Designing a minibinder against Hfq

The site on Hfq, an RNA chaperone here taken from Burkholderiaceae, poses a mixed chemical problem. Its strands carry aromatic and aliphatic side chains beside hydroxyls and a lysine, while its loops present backbone polar groups and arginines. An 83-residue helical binder has to cover the greasy parts without burying polar groups unpaired.

Target sequence: MNEPAEDIQSTFLRVLVDEQTPVWVFLVNGIKLSGVVTLFDRYAISLRSTSGSQTIFKSAVSTVMTQHAFSAKPAGAERAPHTERRPRVYRQ

Starting binder: SSEARRRARAEERVEGYREHKEVIMALADEDPDLAQHIYETQRRGAEPIVRELRALGFDDLADRVESIFDELERYIEAKLAAQ

Folding the sequences together gives this model.
């Protein structure tokens, strides 16, 4: 087997791209974005929404999470319905 | 008016911080050390935003942002103490 190691953040983003899962993207400056991750590389993600697509440098991102997992949770309730129960966080 | 637009954008920013607070609090239920790290980064990033809001005369909005982070700090501290 000759596969390079892939970090947890890249694995998470690849699943989101492959499944076209709606996400929230929280930026470090307080902006919340909504859409689908269509593409990513080492430095950036591309997010598509109804108003268009935008590229977001990963250094500006605080949290990426699926909308489904959070929408089921009032304040103080459980976060996720399966073994991965927390939002994935991209940090620079 | 341009001031009304500036205030509306500022209100969206404050709501973004509030919504993110809910996410971080939920994360702290499962992983308070990670939540603490995210909180610290987000609070640091918010410092210039709070200063900008006060400079624009939106002290009520600046106070709301600071209150959001104070609530986060208390919540995460309680979760850290309980683990």
């Amino acid at each position: 087997m000759n596969e390079p190691a892939e970090d947890i953040q890249s694995t998470f983003l690849r699943v989101l791209v492959d499944e076209q899962t709606p996400v929230w993207v929280f930026l470090v400056n307080g902006i919340k974005l909504s859409g689908v991750v269509t593409l990513f590389d080492r430095y950036a993600i591309s997010l598509r929404s109804t108003s268009g697509s935008q590229t977001i440098f990963k250094s500006a991102v605080s949290t990426v999470m699926t909308q489904h997992a959070f929408s089921a949770k009032p304040a103080g309730a459980e976060r996720a319905p399966h073994t991965e129960r927390r939002p994935r966080v991209y940090r620079q | 008016s341009s001031e009304a637009r500036r205030r509306a954008r500022a209100e969206e920013r404050v709501e973004g911080y509030r919504e993110h607070k809910e996410v971080i609090m939920a994360l702290a239920d499962e992983d308070p050390d990670l939540a603490q790290h995210i909180y610290e980064t987000q609070r640091r990033g918010a410092e210039p935003i709070v200063r900008e809001l006060r400079a624009l005369g939106f002290d009520d909005l600046a106070d709301r942002v600071e209150s959001i982070f104070d609530e986060l700090e208390r919540y995460i501290e309680a979760k850290l103490a309980a683990q």

Every structure and every gain or loss in binding described here is a computed prediction, untested by experiment.

In the starting design, our first lead, helix 1 supplies most of the interface. Binder R13 and Y17 hydrogen-bond to the backbone of target N29, and binder E19, H20 and V23 lie across the strands. From helix 2, Q42 also reaches the strands and H37 rests against target R91. Substitutions always refer to the binder.

1. The mutant carries E19D and H37Y, and the predicted effect is neutral, so the starting design remains the current lead. The shorter D19 keeps the salt bridge to target K32 and adds contact with target F26. Y37 lies against target R91 as the histidine does. Both substitutions appear to preserve the local chemistry.

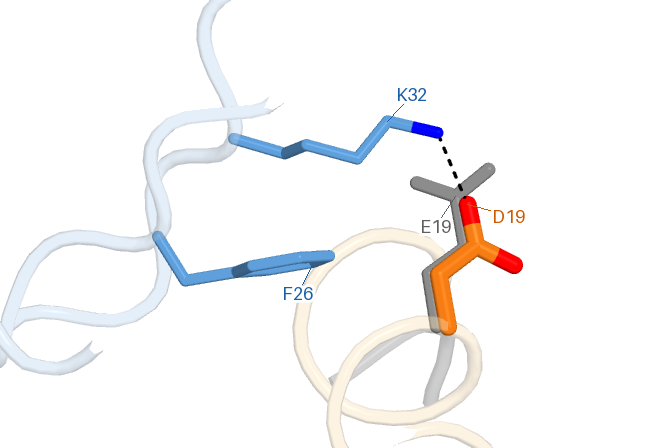
E19D beside target F26 and K32, with the old side chain gray, the new one orange and target residues blue. Only one of the repeated predictions is pictured each time, with dashes for its possible hydrogen bonds; a bond that most other predictions lack is treated as absent in the text.

2. E19Q, V23N and D29E together have a strongly negative predicted effect. The mutant cannot be placed reliably on Hfq, so we have only the old contacts to reason from. Q19 lacks the charge that pairs with target K32, and N23 brings a polar amide to target F26, M65 and F70. Either could be costly, whereas binder D29 only grazes target K73.

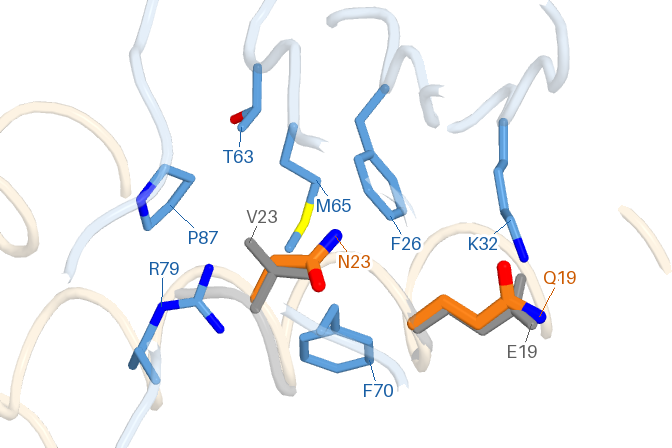
V23N and E19Q laid onto the lead's pose, near target F26, K32, M65 and F70.

3. For V23W with Y75T, the predicted effect is sharply negative. No dependable binding mode emerges. Tryptophan may be too bulky for the space valine fills against target F26, M65 and F70. Binder Y75, in helix 3, has no stable target contact, but losing its ring could disturb the binder's own fold.

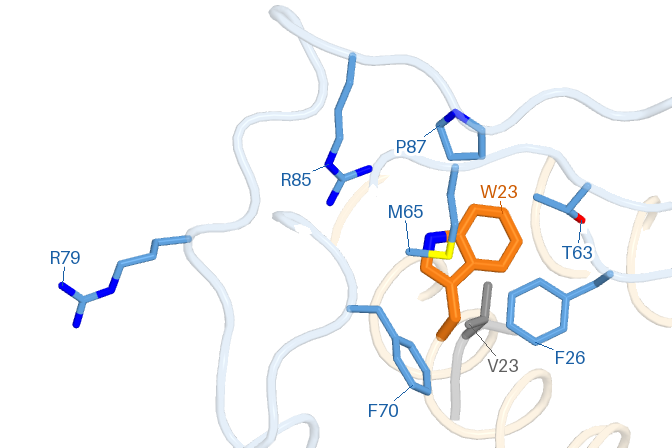
V23W among target F26, T63, M65 and F70.

4. Combining Y17F, H20V and E22D gives a large negative predicted effect. The pose becomes uncertain. F17 lacks the hydroxyl that presumably bonds to the backbone of target N29, and V20 can reproduce neither histidine's hydrogen bond to target T63 nor its ring against target F26. Binder E22, which just brushes target F70, seems a less likely cause.

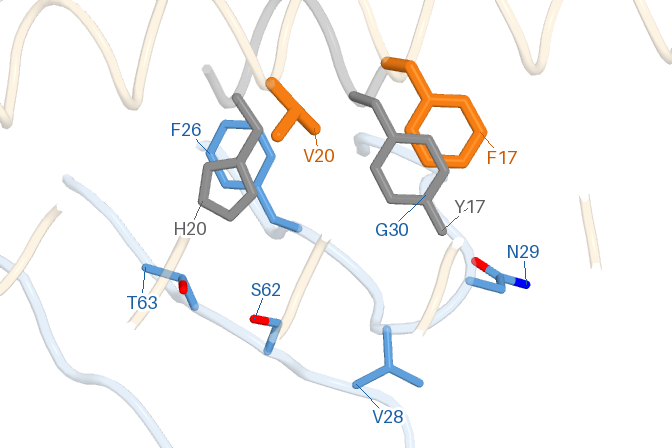
Y17F and H20V with target F26, N29, G30 and T63.

5. With V23G, A26E and H37Y, the predicted effect is heavily negative. The model finds no convincing placement. Glycine removes the side chain that meets target F26, M65 and F70, while E26 adds charge at a binder position with no regular target partner. H37Y is tolerated in mutant 1, so suspicion falls on the other two or on the combination.

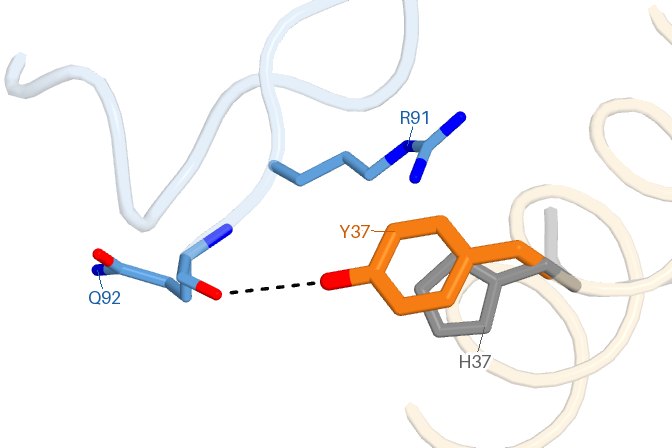
H37Y next to target R91 and Q92.

6. H20E and Q42A prove strongly negative in their predicted effect. The complex is no longer well defined. In the current lead, H20 sits on target F26 and bonds to target T63, while Q42 bonds to target S62 and the backbone of target L27. Alanine cannot make these side-chain bonds, and a carboxylate is probably a poor neighbor for the phenyl ring.

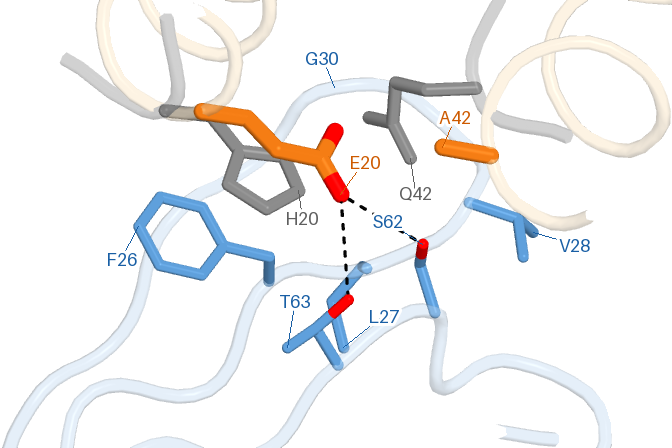
H20E and Q42A facing target F26, L27, S62 and T63.

7. The predicted effect of E22N with Q42H is severely negative. There is no trustworthy pose to inspect. Histidine can form hydrogen bonds, but its rigid ring may fail to bridge target L27 and S62 as the flexible glutamine does. Binder position 22 is peripheral, although its lost charge could contribute.

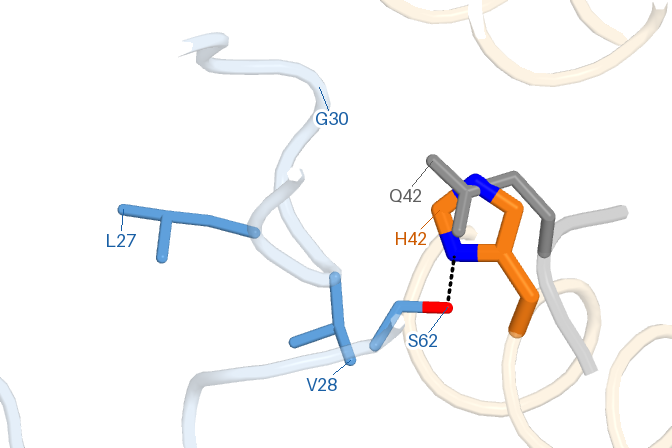
Q42H near target L27, V28 and S62.

8. Y17T, E30Q and H37Y produce a large negative predicted effect. The binder's placement is unresolved. Threonine keeps a hydroxyl but is probably too short to reach target N29 and G30, and its branching suits a helix poorly. E30Q also removes a charge at the fringe of target R85, so the loss cannot be assigned to one position.

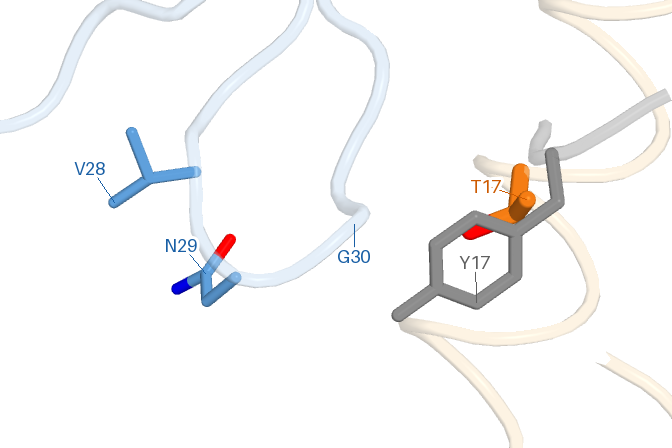
Y17T opposite target V28, N29 and G30.

9. When Q42A is paired with I76V, the predicted effect is negative. A42 only skims target S62, giving up the hydrogen bonds to that serine and the target L27 backbone, along with the packing on target V28. Binder position 76 has no persistent target contact in either form, so the missing glutamine is the likelier explanation.

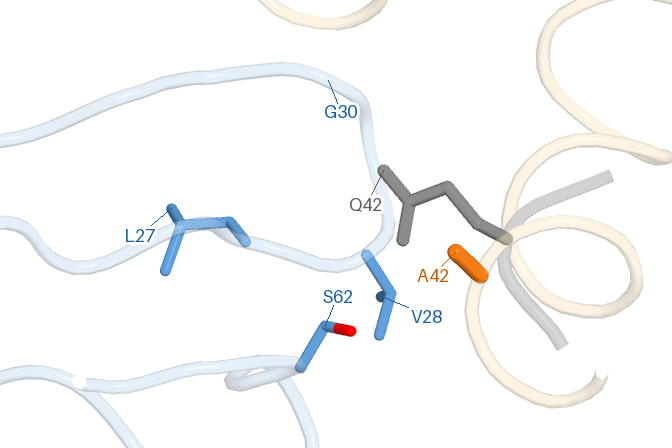
Q42A with target L27, V28 and S62.

10. For E19Y and G45D, the predicted effect is deeply negative. No clear docking arrangement survives. Tyrosine cannot form the salt bridge to target K32, and aspartate adds bulk and charge where binder G45 lightly meets the nonpolar target V28. Both are plausible liabilities.

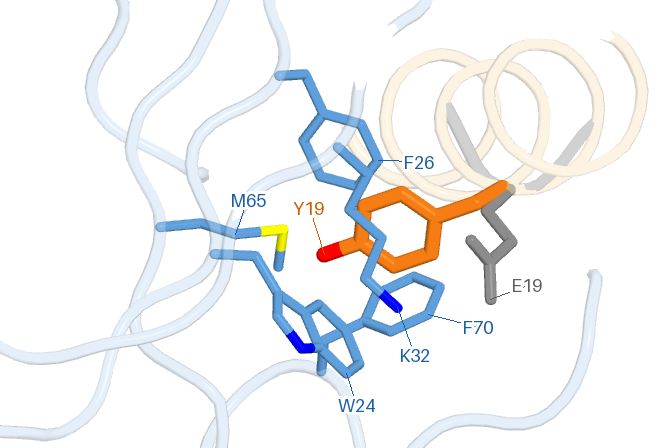
E19Y laid onto the lead's pose, near target W24, F26 and K32.

11. V23P with T41I has a strongly negative predicted effect. The model cannot settle on a pose. Proline lacks a backbone NH and may distort helix 1 just where it crosses target F26, M65 and F70. Binder T41 has only marginal contact with target V28, and the isoleucine's contribution is unknown.

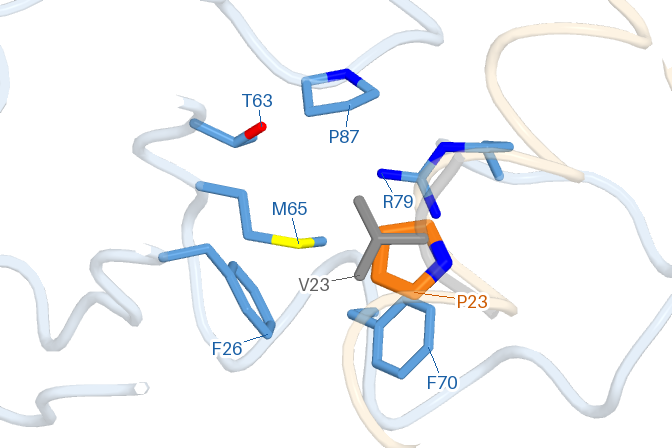
V23P laid onto the lead's pose, among target F26, M65 and F70.

12. L34V and I38S shorten two helix 2 side chains, and the predicted effect is negative. Binder position 34 still grazes target V89, but S38 loses isoleucine's light contacts with target S62, T63, V89 and R91. Binder Y17 gains a hydrogen bond to the target V28 backbone, which apparently does not make up for the thinner nonpolar surface.

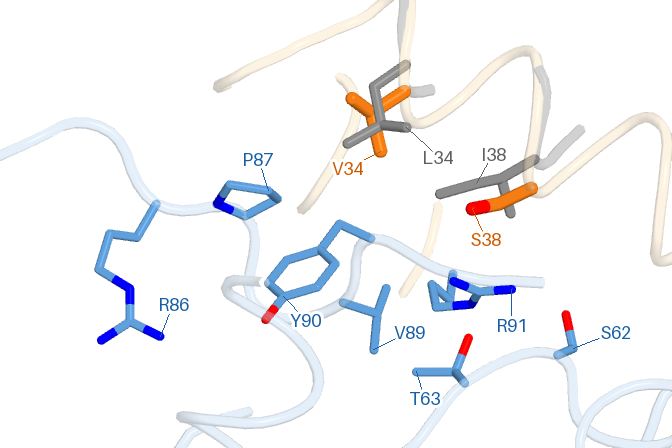
L34V and I38S near target S62, T63, V89 and R91.

13. A mutant bearing E19D, L27M and I49H shows a negative predicted effect. Its pose is too uncertain to interpret. D19 can pair with target K32, as in mutant 1, while in the current lead L27 has no consistent target contact and I49 scarcely reaches target N29. These contacts do not explain the loss.

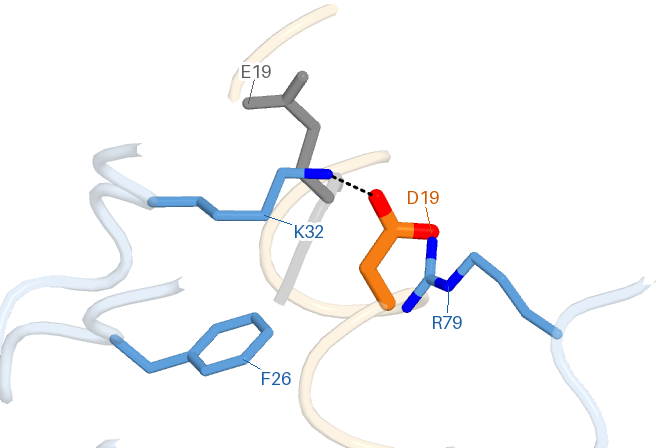
E19D with target F26, K32 and R79.

14. V23G, E30V and Q42A together have a strongly positive predicted effect, and this mutant becomes the current lead. The binder shifts on the target. V30 packs against target R86, where the glutamate only brushes target R85, while G23 and A42 retain just faint contact with target M65 and S62, respectively. Binder Y17 now bonds to the backbone of target V28 and G30, and binder R13 loses its packing on target G30. Since V23G and Q42A both occur in poorer mutants, context seems decisive: the smaller side chains may permit a new seating that V30 supports. No mutant isolates any of the three.

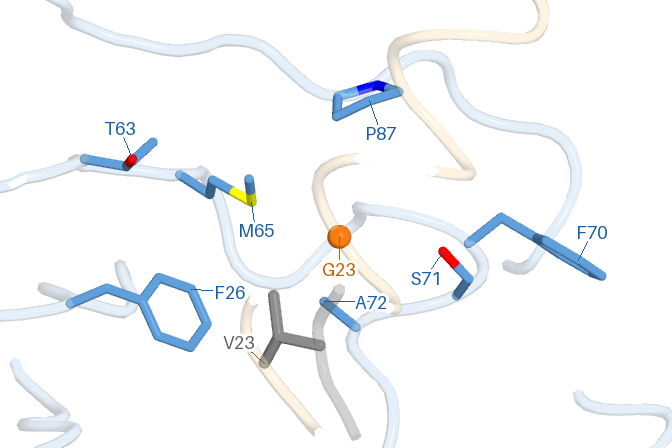
V23G facing target F26, T63, M65 and F70.

15. Adding Y17F and H37Y to the new lead gives a sharply negative predicted effect. F17 still lies on target N29 and G30, but without a hydroxyl it loses the hydrogen bonds to the target V28 and G30 backbone. The pose moves, and Y37 does not maintain the contact with target R91. Either loss could matter.

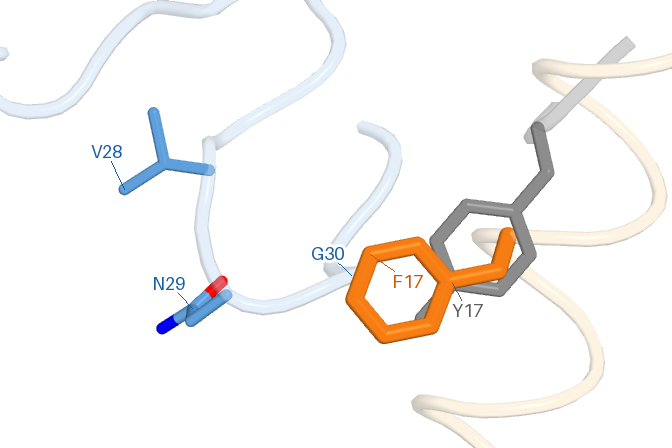
Y17F against target V28, N29 and G30.

16. With Y17F, E19D and H37Y, the predicted effect is negative. The pose again shifts and F17 again lacks tyrosine's hydrogen bonds, but D19 holds the salt bridge to target K32 and Y37 rests on target R91. E19D is the only difference from mutant 15, so aspartate appears to soften the loss in this background.

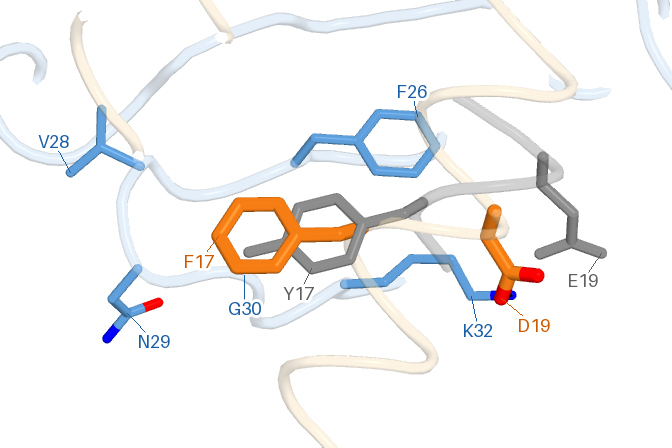
Y17F and E19D with target F26, V28, N29, G30 and K32.

17. The predicted effect of Y17F with I24L is strongly negative. L24 packs more fully on target M65 than isoleucine does, and F17 keeps its ring on target N29 and G30, yet the hydrogen bonds to the loop backbone are gone. Every mutant lacking this tyrosine fares worse, which points to its hydroxyl, although Y17F is never tested alone.

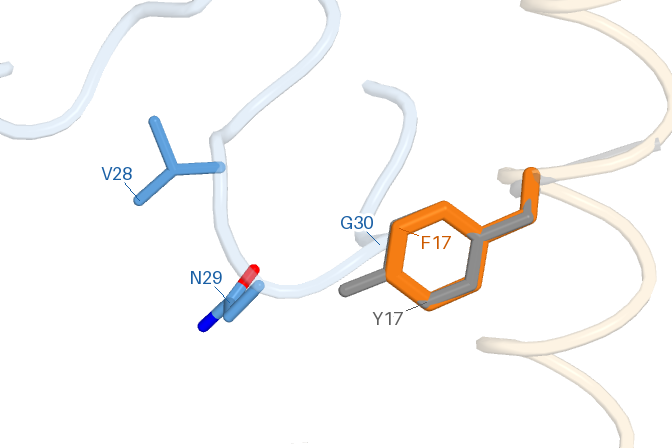
Y17F beside target V28, N29 and G30.

18. E19D and I49V have a positive predicted effect, and both are carried forward into the current lead. D19 keeps the salt bridge to target K32 and adds packing on target F26. V49 stays against target N29, and binder R13 regains contact with target G30. The shorter acid may fit the shifted pose more snugly, in line with mutant 16, though I49V could share the credit.

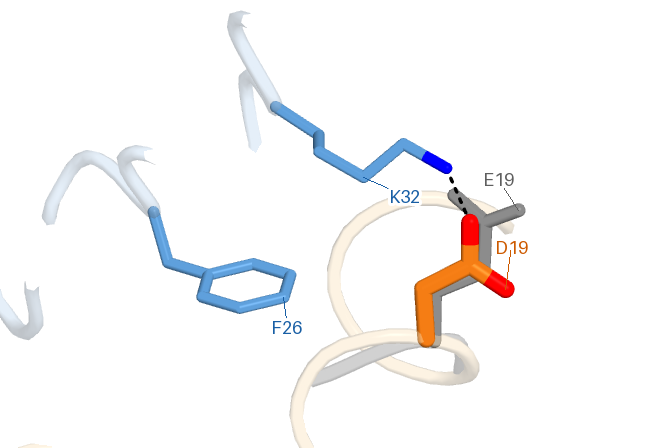
E19D alongside target F26 and K32.

The best design overall is mutant 18, which carries E19D, V23G, E30V, Q42A and I49V. It is predicted to bind far better than the start, with a confidently modelled interface.

Final binder: SSEARRRARAEERVEGYRDHKEGIMALADVDPDLAQHIYETARRGAEPVVRELRALGFDDLADRVESIFDELERYIEAKLAAQ

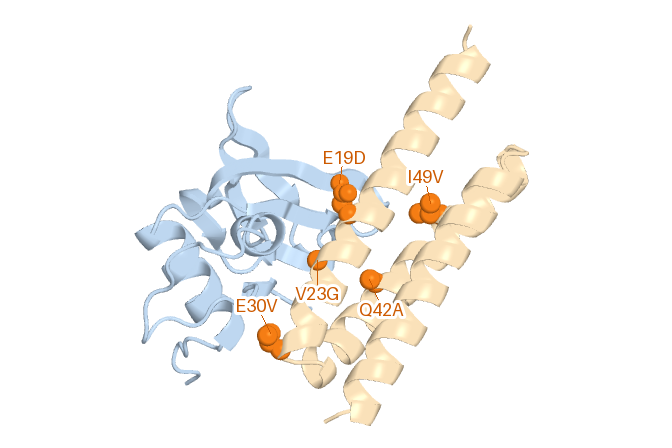
The final complex, with the target pale blue, the binder pale orange and the side chains that differ from the start as orange spheres.

The predictions favor a binder that meets the target V28 to G30 loop with hydrogen bonds to its backbone, supplied by arginine at binder position 13 and tyrosine at 17. Across the strands, they favor an acid at 19 for target K32, preferably aspartate in the final pose, and histidine at 20 to lie on target F26 while bonding to target T63.

Around this polar center, the favored contacts are mostly aliphatic. Binder V30 meets target R86, binder L27 and I38 cover target V89, binder H37 and I38 lie against target R91, and binder V49 rests on target N29. Glycine at 23 and alanine at 42 are favored as a set with V30, and should not be assumed to help separately.

The changes to avoid, as far as these combined substitutions can show, are removing the tyrosine at binder position 17, the charge at 19 or the histidine at 20, thinning the nonpolar side chains at 34 and 38, and placing a polar, very bulky or helix-breaking residue at 23.